A binder for this site on a Streptomyces sp. PsTaAH-137 acetyltransferase of the GNAT family must cover the exposed nonpolar and aromatic side chains of several β-strands while accommodating the charges and backbone polar groups among them. All structures and outcomes described here are computed, and none has been measured.

Target sequence: MNCGPNAIRTDTVGTTGLLAVERKESRDVIGYCGLIDTGRGATGEPEIAFELLKRSQRRGYATEASLAVLEWARSSGYERLWATVWDWNTASRRVLAKIGFTETDRKEVDPVRGTTLFVTLRL

Starting design, an 87-residue minibinder: QNPPLEPKDVKALVELLEKGGVTGDELVERAKNLAEKSSEFKEYYRSVKYVIPVAKELGPEAEERALRRLKFSLRQLVKELEKKQNQ

Predicted structure:
């Protein structure tokens, strides 16, 4: 279990803010992390999202990838990012909290699928 | 010595994605063609080439989200290219 010791390539985030999450040791791409404009927030306040293949989750990769995208966003002049996450998705919630996102009052309830939490980070 | 990447060519890809109906495979093909024309686009093409297969493995909803992220990245590239032209 490895969080933060350069397990993935992050040099490819530098021009566009989208990271294909490539592990250095095995040289395979196991996910991606980037920004998305969902239309749910103010202009210039995009959402960050990461998605990893199931077998690669819970290994610190999402944290490392998200920190690289955050640094790109900061250097690119973004002042605030959002993220959305299911309330039951404890792994993603943990990553978001670890990288500095905080919960807001905004939620969207789906009686079948659960509650979408909106979290935010000022850069 | 490749010609410089023009904002108009990247904007064409953004417009295609905004209209909808573009598959991940179609985006990969179009990004490949643009990267062959202008080597400046090769980094973006590499991102598309690797992201789309992962998104497909995750499912069609994930592929749609991946296309939206790729569109966001194209818009950032347009902004960077337009800054370069104005210097």
């Amino acid at each position: 279990m490895n969080c933060g010791p350069n397990a993935i390539r992050t040099d490819t985030v530098g021009t566009t803010g989208l990271l294909a999450v490539e592990r250095k040791e095995s040289r395979d791409v196991i996910g991606y992390c980037g920004l998305i404009d969902t239309g749910r927030g103010a202009t210039g306040e995009p959402e960050i999202a990461f998605e990893l293949l199931k077998r690669s989750q819970r290994r610190g990769y999402a944290t490392e990838a998200s920190l690289a995208v955050l640094e790109w966003a900061r250097s690119s002049g973004y002042e605030r990012l959002w993220a959305t996450v299911w309330d039951w998705n404890t792994a993603s919630r943990r990553v978001l909290a670890k990288i500095g996102f905080t919960e807001t009052d905004r939620k969207e309830v789906d009686p079948v699928r659960g509650t979408t939490l909106f979290v935010t980070l000022r850069l | 010595q490749n010609p410089p990447l023009e904002p108009k060519d990247v904007k064409a890809l953004v417009e295609l994605l905004e209209k909808g109906g573009v598959t991940g495979d179609e985006l990969v093909e179009r990004a490949k063609n643009l990267a062959e024309k202008s080597s400046e686009f090769k980094e973006y093409y590499r991102s598309v080439k690797y992201v789309i297969p992962v998104a497909k493995e995750l499912g069609p909803e994930a592929e749609e989200r991946a296309l939206r992220r790729l569109k966001f990245s194209l818009r950032q590239l347009v902004k960077e290219l337009e800054k370069k032209q104005n210097q």

The binder meets the target with helices 3 and 4. Each mutant is made from the running best and compared with it.

The first mutation, V54T, replaces a helix 3 valine that lies against the target's Val29, Tyr32 and Leu53. It is predicted to be harmless, and the starting design remains the running best. Threonine keeps Tyr32 and Leu53 and trades Val29 for Gly31, probably because its branched shape closely mimics valine.

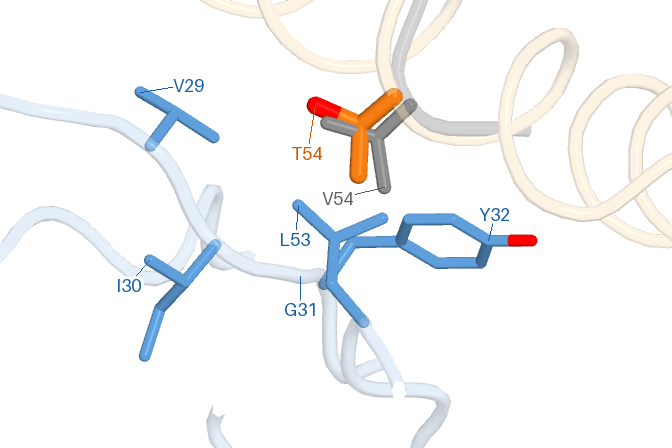
V54T beside target Val29, Gly31, Tyr32 and Leu53, with the old side chain in gray, the new one in orange and target residues in blue. Each close-up shows one of several predicted models, with close polar atoms joined by dashes; the discussion ignores those that don't recur across predictions.

E43Q removes the charge from a helix 3 glutamate resting on the target's Thr15. The mutation is predicted to be strongly helpful and is carried forward. Gln43 only grazes Thr15, but the binder's Ser47 gains a hydrogen bond to the backbone of target Leu18, and its Tyr50 and Leu58 reach target Ala20 and Glu51, respectively. Some contacts disappear, including the salt bridge from binder Arg46 to target Glu22. Losing the charge may let the helix settle more favorably against the strands.

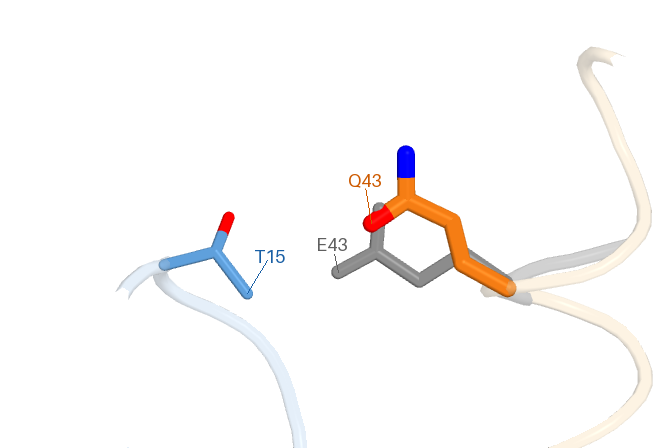
E43Q near target Thr15, with the old binder laid onto the new pose.

In Y50D, aspartate replaces a helix 3 ring that covers the target's Ala20 and Val29. This mutant is predicted to be harmful. Asp50 keeps Val29 but loses Ala20, the binder moves, and the Ser47 hydrogen bond is lost. The new carboxylate lies near target Glu22, so repulsion probably compounds the loss of nonpolar cover.

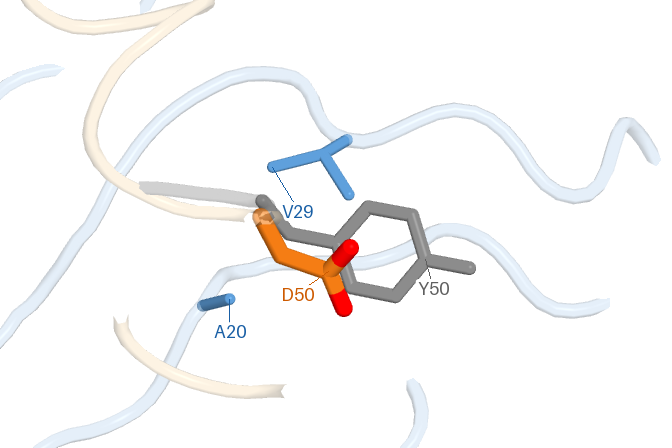
Y50D with target Ala20 and Val29, the old binder superimposed on the new pose.

Q43P returns to the binder position that now just brushes target Thr15. Proline is predicted to be harmless, and Gln43 stays. Pro43 makes no lasting contact, which suggests that the earlier gain comes from removing glutamate more than from anything specific to glutamine.

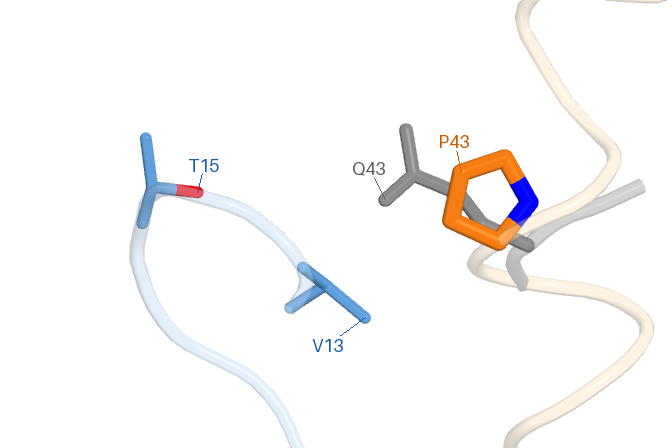
Q43P near target Val13 and Thr15.

K11E reverses a charge on helix 1, where the lysine does not engage the target. The prediction is that it is harmless, and the running best is unchanged. Glutamate makes no contact either, as expected away from the interface.

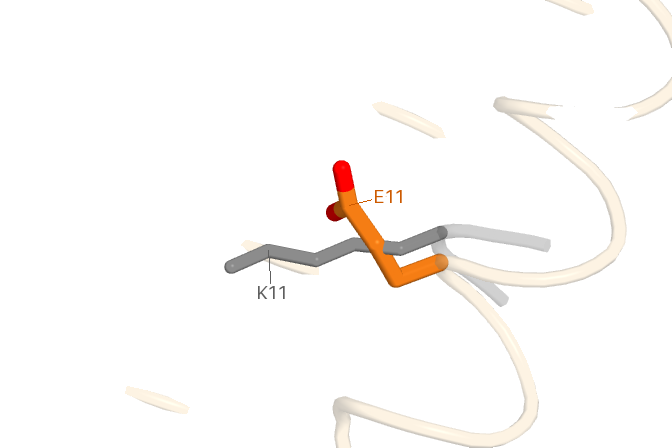
K11E, with no target residue close enough to be drawn.

The helix 4 residue Phe72 lies across the target's Ile36, Asp37 and Thr38. Replacing it in F72L is predicted to be harmless, though the mutation is not retained. Leucine touches only Thr38, so the ring's wider reach over this partly polar patch seems to add little.

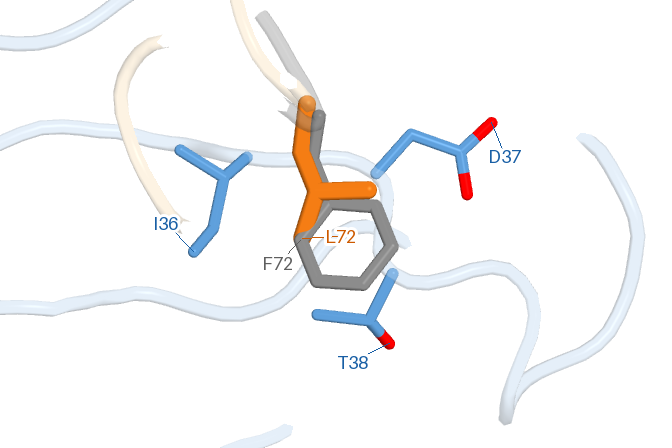
F72L beside target Ile36, Asp37 and Thr38.

R69L replaces a helix 4 arginine that forms a salt bridge with target Glu51, hydrogen-bonds to Tyr32 and lies against Tyr32, Ile36 and Ala49. It too is predicted to be harmless, and arginine stays. The binder repositions, losing the Ser47 hydrogen bond, and Leu69 meets target Tyr32, Gly34, Leu35 and Ile36. New nonpolar contacts may offset the lost polar ones.

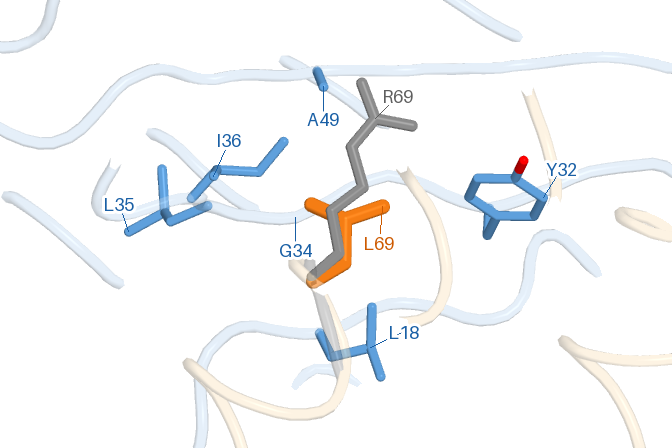
R69L among target Leu18, Tyr32, Gly34, Leu35, Ile36 and Ala49, with the old binder laid onto the new pose.

F72A trims the ring over target Ile36, Asp37 and Thr38 to a methyl group. The change is predicted to be harmless and leaves the running best in place. Like leucine, alanine touches only Thr38, reinforcing the inference that this position needs little bulk.

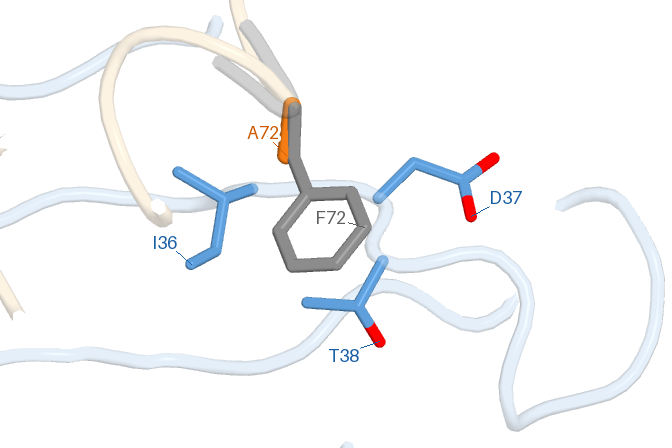
F72A beside target Ile36, Asp37 and Thr38.

Leu58, on helix 3, sits against the target's Glu51, Leu52 and Leu53. The mutation L58F is predicted to be strongly harmful. Phenylalanine keeps Leu52 and Leu53 but loses Glu51. That modest difference hardly explains the size of the penalty, although a rigid, larger ring may fit poorly in a space that suits leucine.

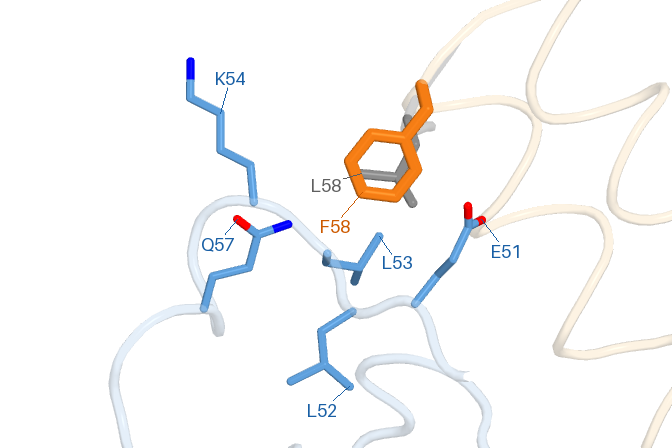
L58F with target Glu51, Leu52, Leu53, Lys54 and Gln57.

A66K introduces a long, charged side chain on helix 4, where alanine lightly touches target Tyr32. The predicted effect is severely harmful. Lysine makes fuller contact with Tyr32, but the binder is displaced, Ser47 and Arg69 lose their hydrogen bonds, and Arg69 leaves target Ile36. The helix probably lies too close to the target here to accommodate lysine.

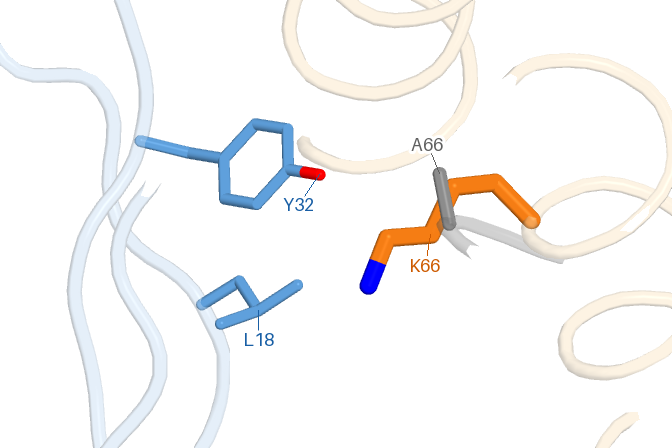
A66K near target Leu18 and Tyr32.

E64V changes a helix 4 glutamate that has no persistent contact with the target. This mutation is predicted to be very harmful. Valine makes no contact either, so the interface offers no explanation. Its β-branched side chain is poorly suited to helices and may disturb the binder's own structure.

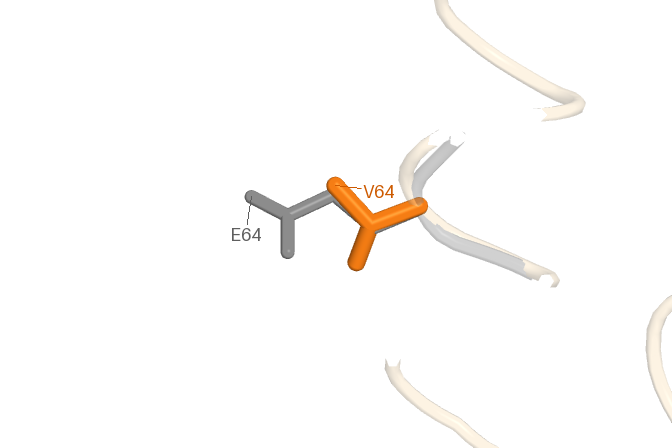
E64V, with the old binder laid onto the new pose and no target residue within drawing range.

S47A removes the helix 3 hydroxyl that hydrogen-bonds to the backbone of target Leu18. It is predicted to be strongly harmful. Alanine only skims Leu18, and although other contacts form, binder Tyr50 leaves target Ala20 and binder Arg69 loses its hydrogen bond to Tyr32. The serine likely satisfies an exposed backbone group and holds the helix in register.

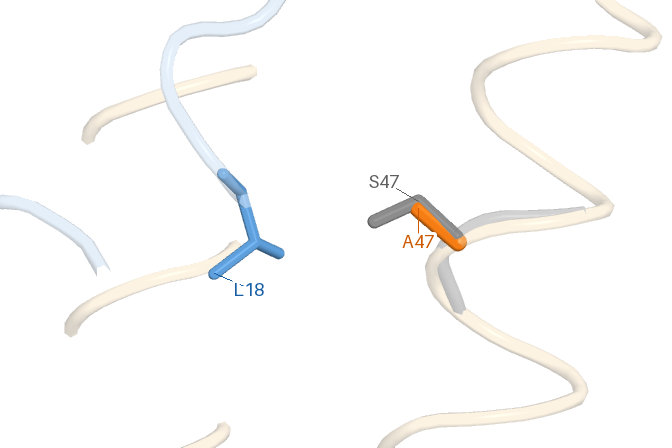
S47A at target Leu18, the old binder superimposed on the new pose.

S47L puts a larger nonpolar group in place of the same serine and its bond to the Leu18 backbone. Leucine is predicted to be harmful, though less so than alanine. It contacts target Leu18 and Ala20 as the binder adopts a different placement. The added nonpolar contact may partly repay the missing hydrogen bond.

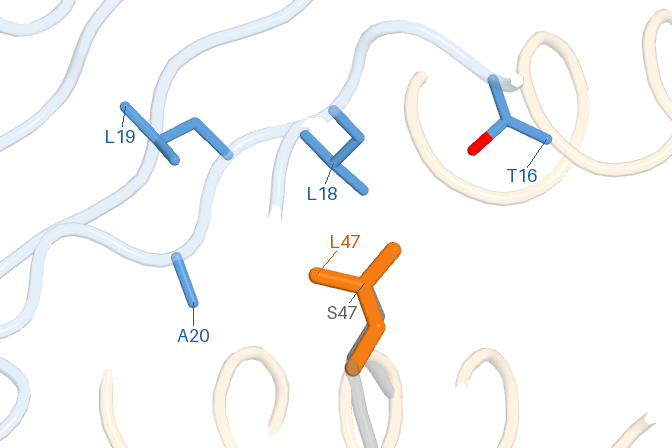
S47L near target Thr16, Leu18, Leu19 and Ala20, with the old binder laid onto the new pose.

E64L revisits the helix 4 glutamate that stands clear of the target. This mutant is predicted to be harmless and is not carried forward. Leu64 also makes no contact. Because leucine and valine both remove the charge, valine's penalty more plausibly reflects its branching next to the backbone.

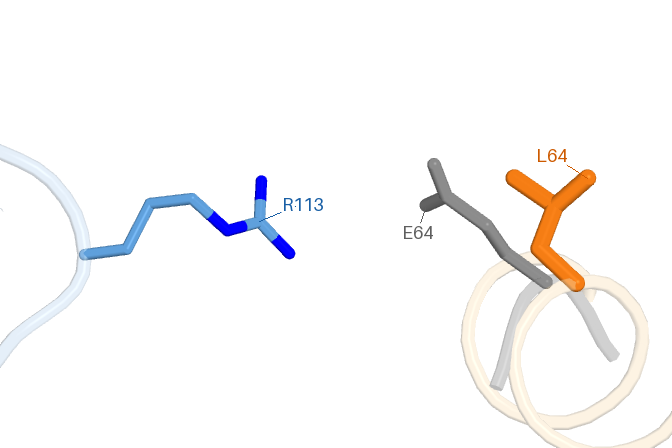
E64L with target Arg113.

R69K substitutes lysine for the arginine that engages target Tyr32, Ile36, Ala49 and Glu51. The exchange is predicted to be harmless, and Arg69 remains. Lysine preserves those contacts, including the hydrogen bond and salt bridge, and adds Leu18. Since leucine is also tolerated, the aliphatic portion may be the useful shared feature.

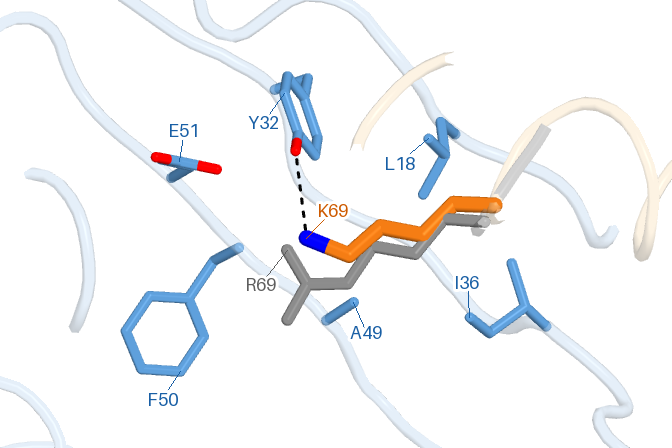
R69K among target Leu18, Tyr32, Ile36, Ala49, Phe50 and Glu51.

Y44K replaces a helix 3 tyrosine that makes no sustained contact with the target. The mutation is predicted to be helpful, and this mutant becomes the running best. Lys44 just reaches the target's loop residues Thr16 and Gly17, too lightly to explain the gain. A flexible, positive side chain may suit this edge better than an unused ring.

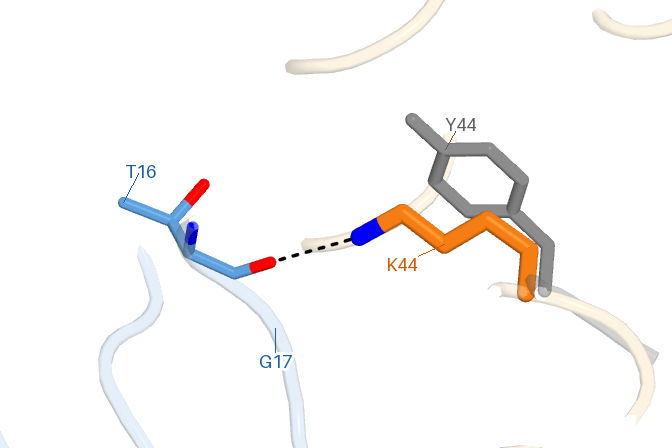
Y44K near target Thr16 and Gly17.

On helix 4, Leu70 rests against the target's Leu18. Changing it by L70D is predicted to be harmful. Aspartate makes only marginal contact with Leu18, and the binder's Arg69 reaches that residue instead. A short, charged group is probably a poor substitute in a leucine-to-leucine contact.

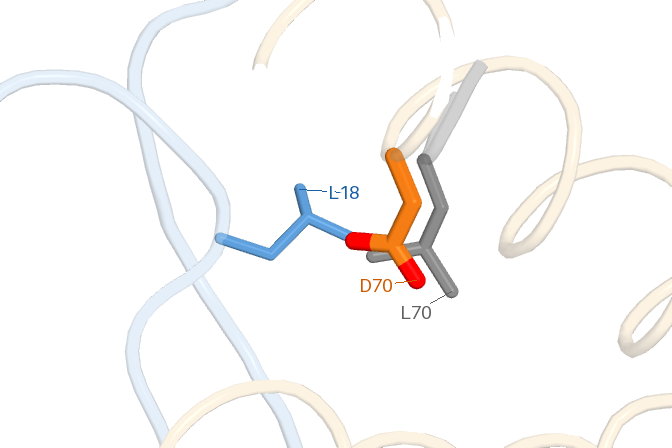
L70D beside target Leu18.

E80A shortens a helix 4 glutamate that grazes target Thr16. It is predicted to be harmless and is not retained. Alanine loses the contact, which apparently contributes little.

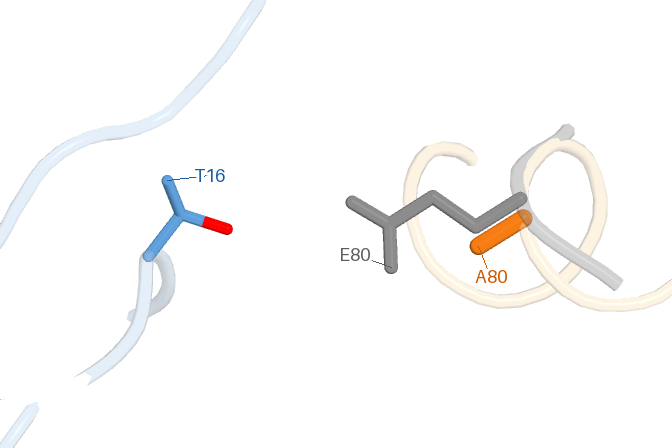
E80A near target Thr16.

The best design overall carries E43Q and Y44K. It is predicted to be a large improvement on the starting design, and its interface is modelled with confidence.

Final sequence: QNPPLEPKDVKALVELLEKGGVTGDELVERAKNLAEKSSEFKQKYRSVKYVIPVAKELGPEAEERALRRLKFSLRQLVKELEKKQNQ

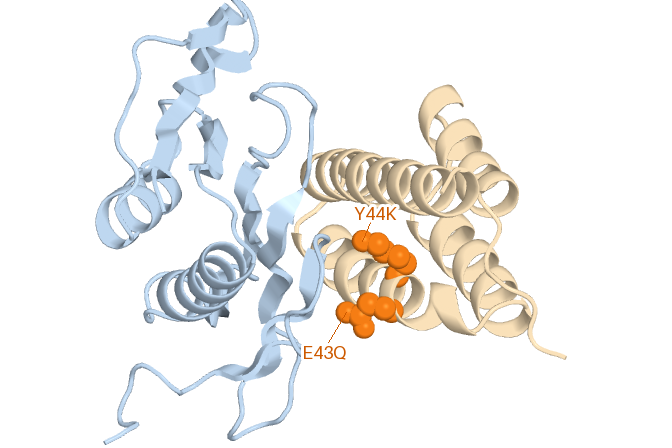
The final complex, with the target in pale blue, the binder in pale orange and the side chains changed by E43Q and Y44K as orange spheres.

The predictions favor a binder whose helices fit closely over the target's strands. On helix 3, they favor Ser47 for its hydrogen bond to the backbone of target Leu18, Tyr50 over target Ala20 and Val29, and Leu58 against target Glu51 to Leu53, with valine or threonine at position 54. On helix 4, they favor a small residue at position 66 facing target Tyr32, and Leu70 against target Leu18. Position 69 accepts arginine, lysine or leucine beside target Tyr32 and Ile36, while positions 72 and 80 tolerate alanine. Near the target's Thr15 to Gly17, the predictions prefer an uncharged residue at binder position 43 and lysine over tyrosine at 44. They disfavor acidic side chains at 43, 50 and 70, loss of the hydroxyl at 47, phenylalanine at 58, lysine at 66, and valine at 64, even though that position makes no steady contact with the target.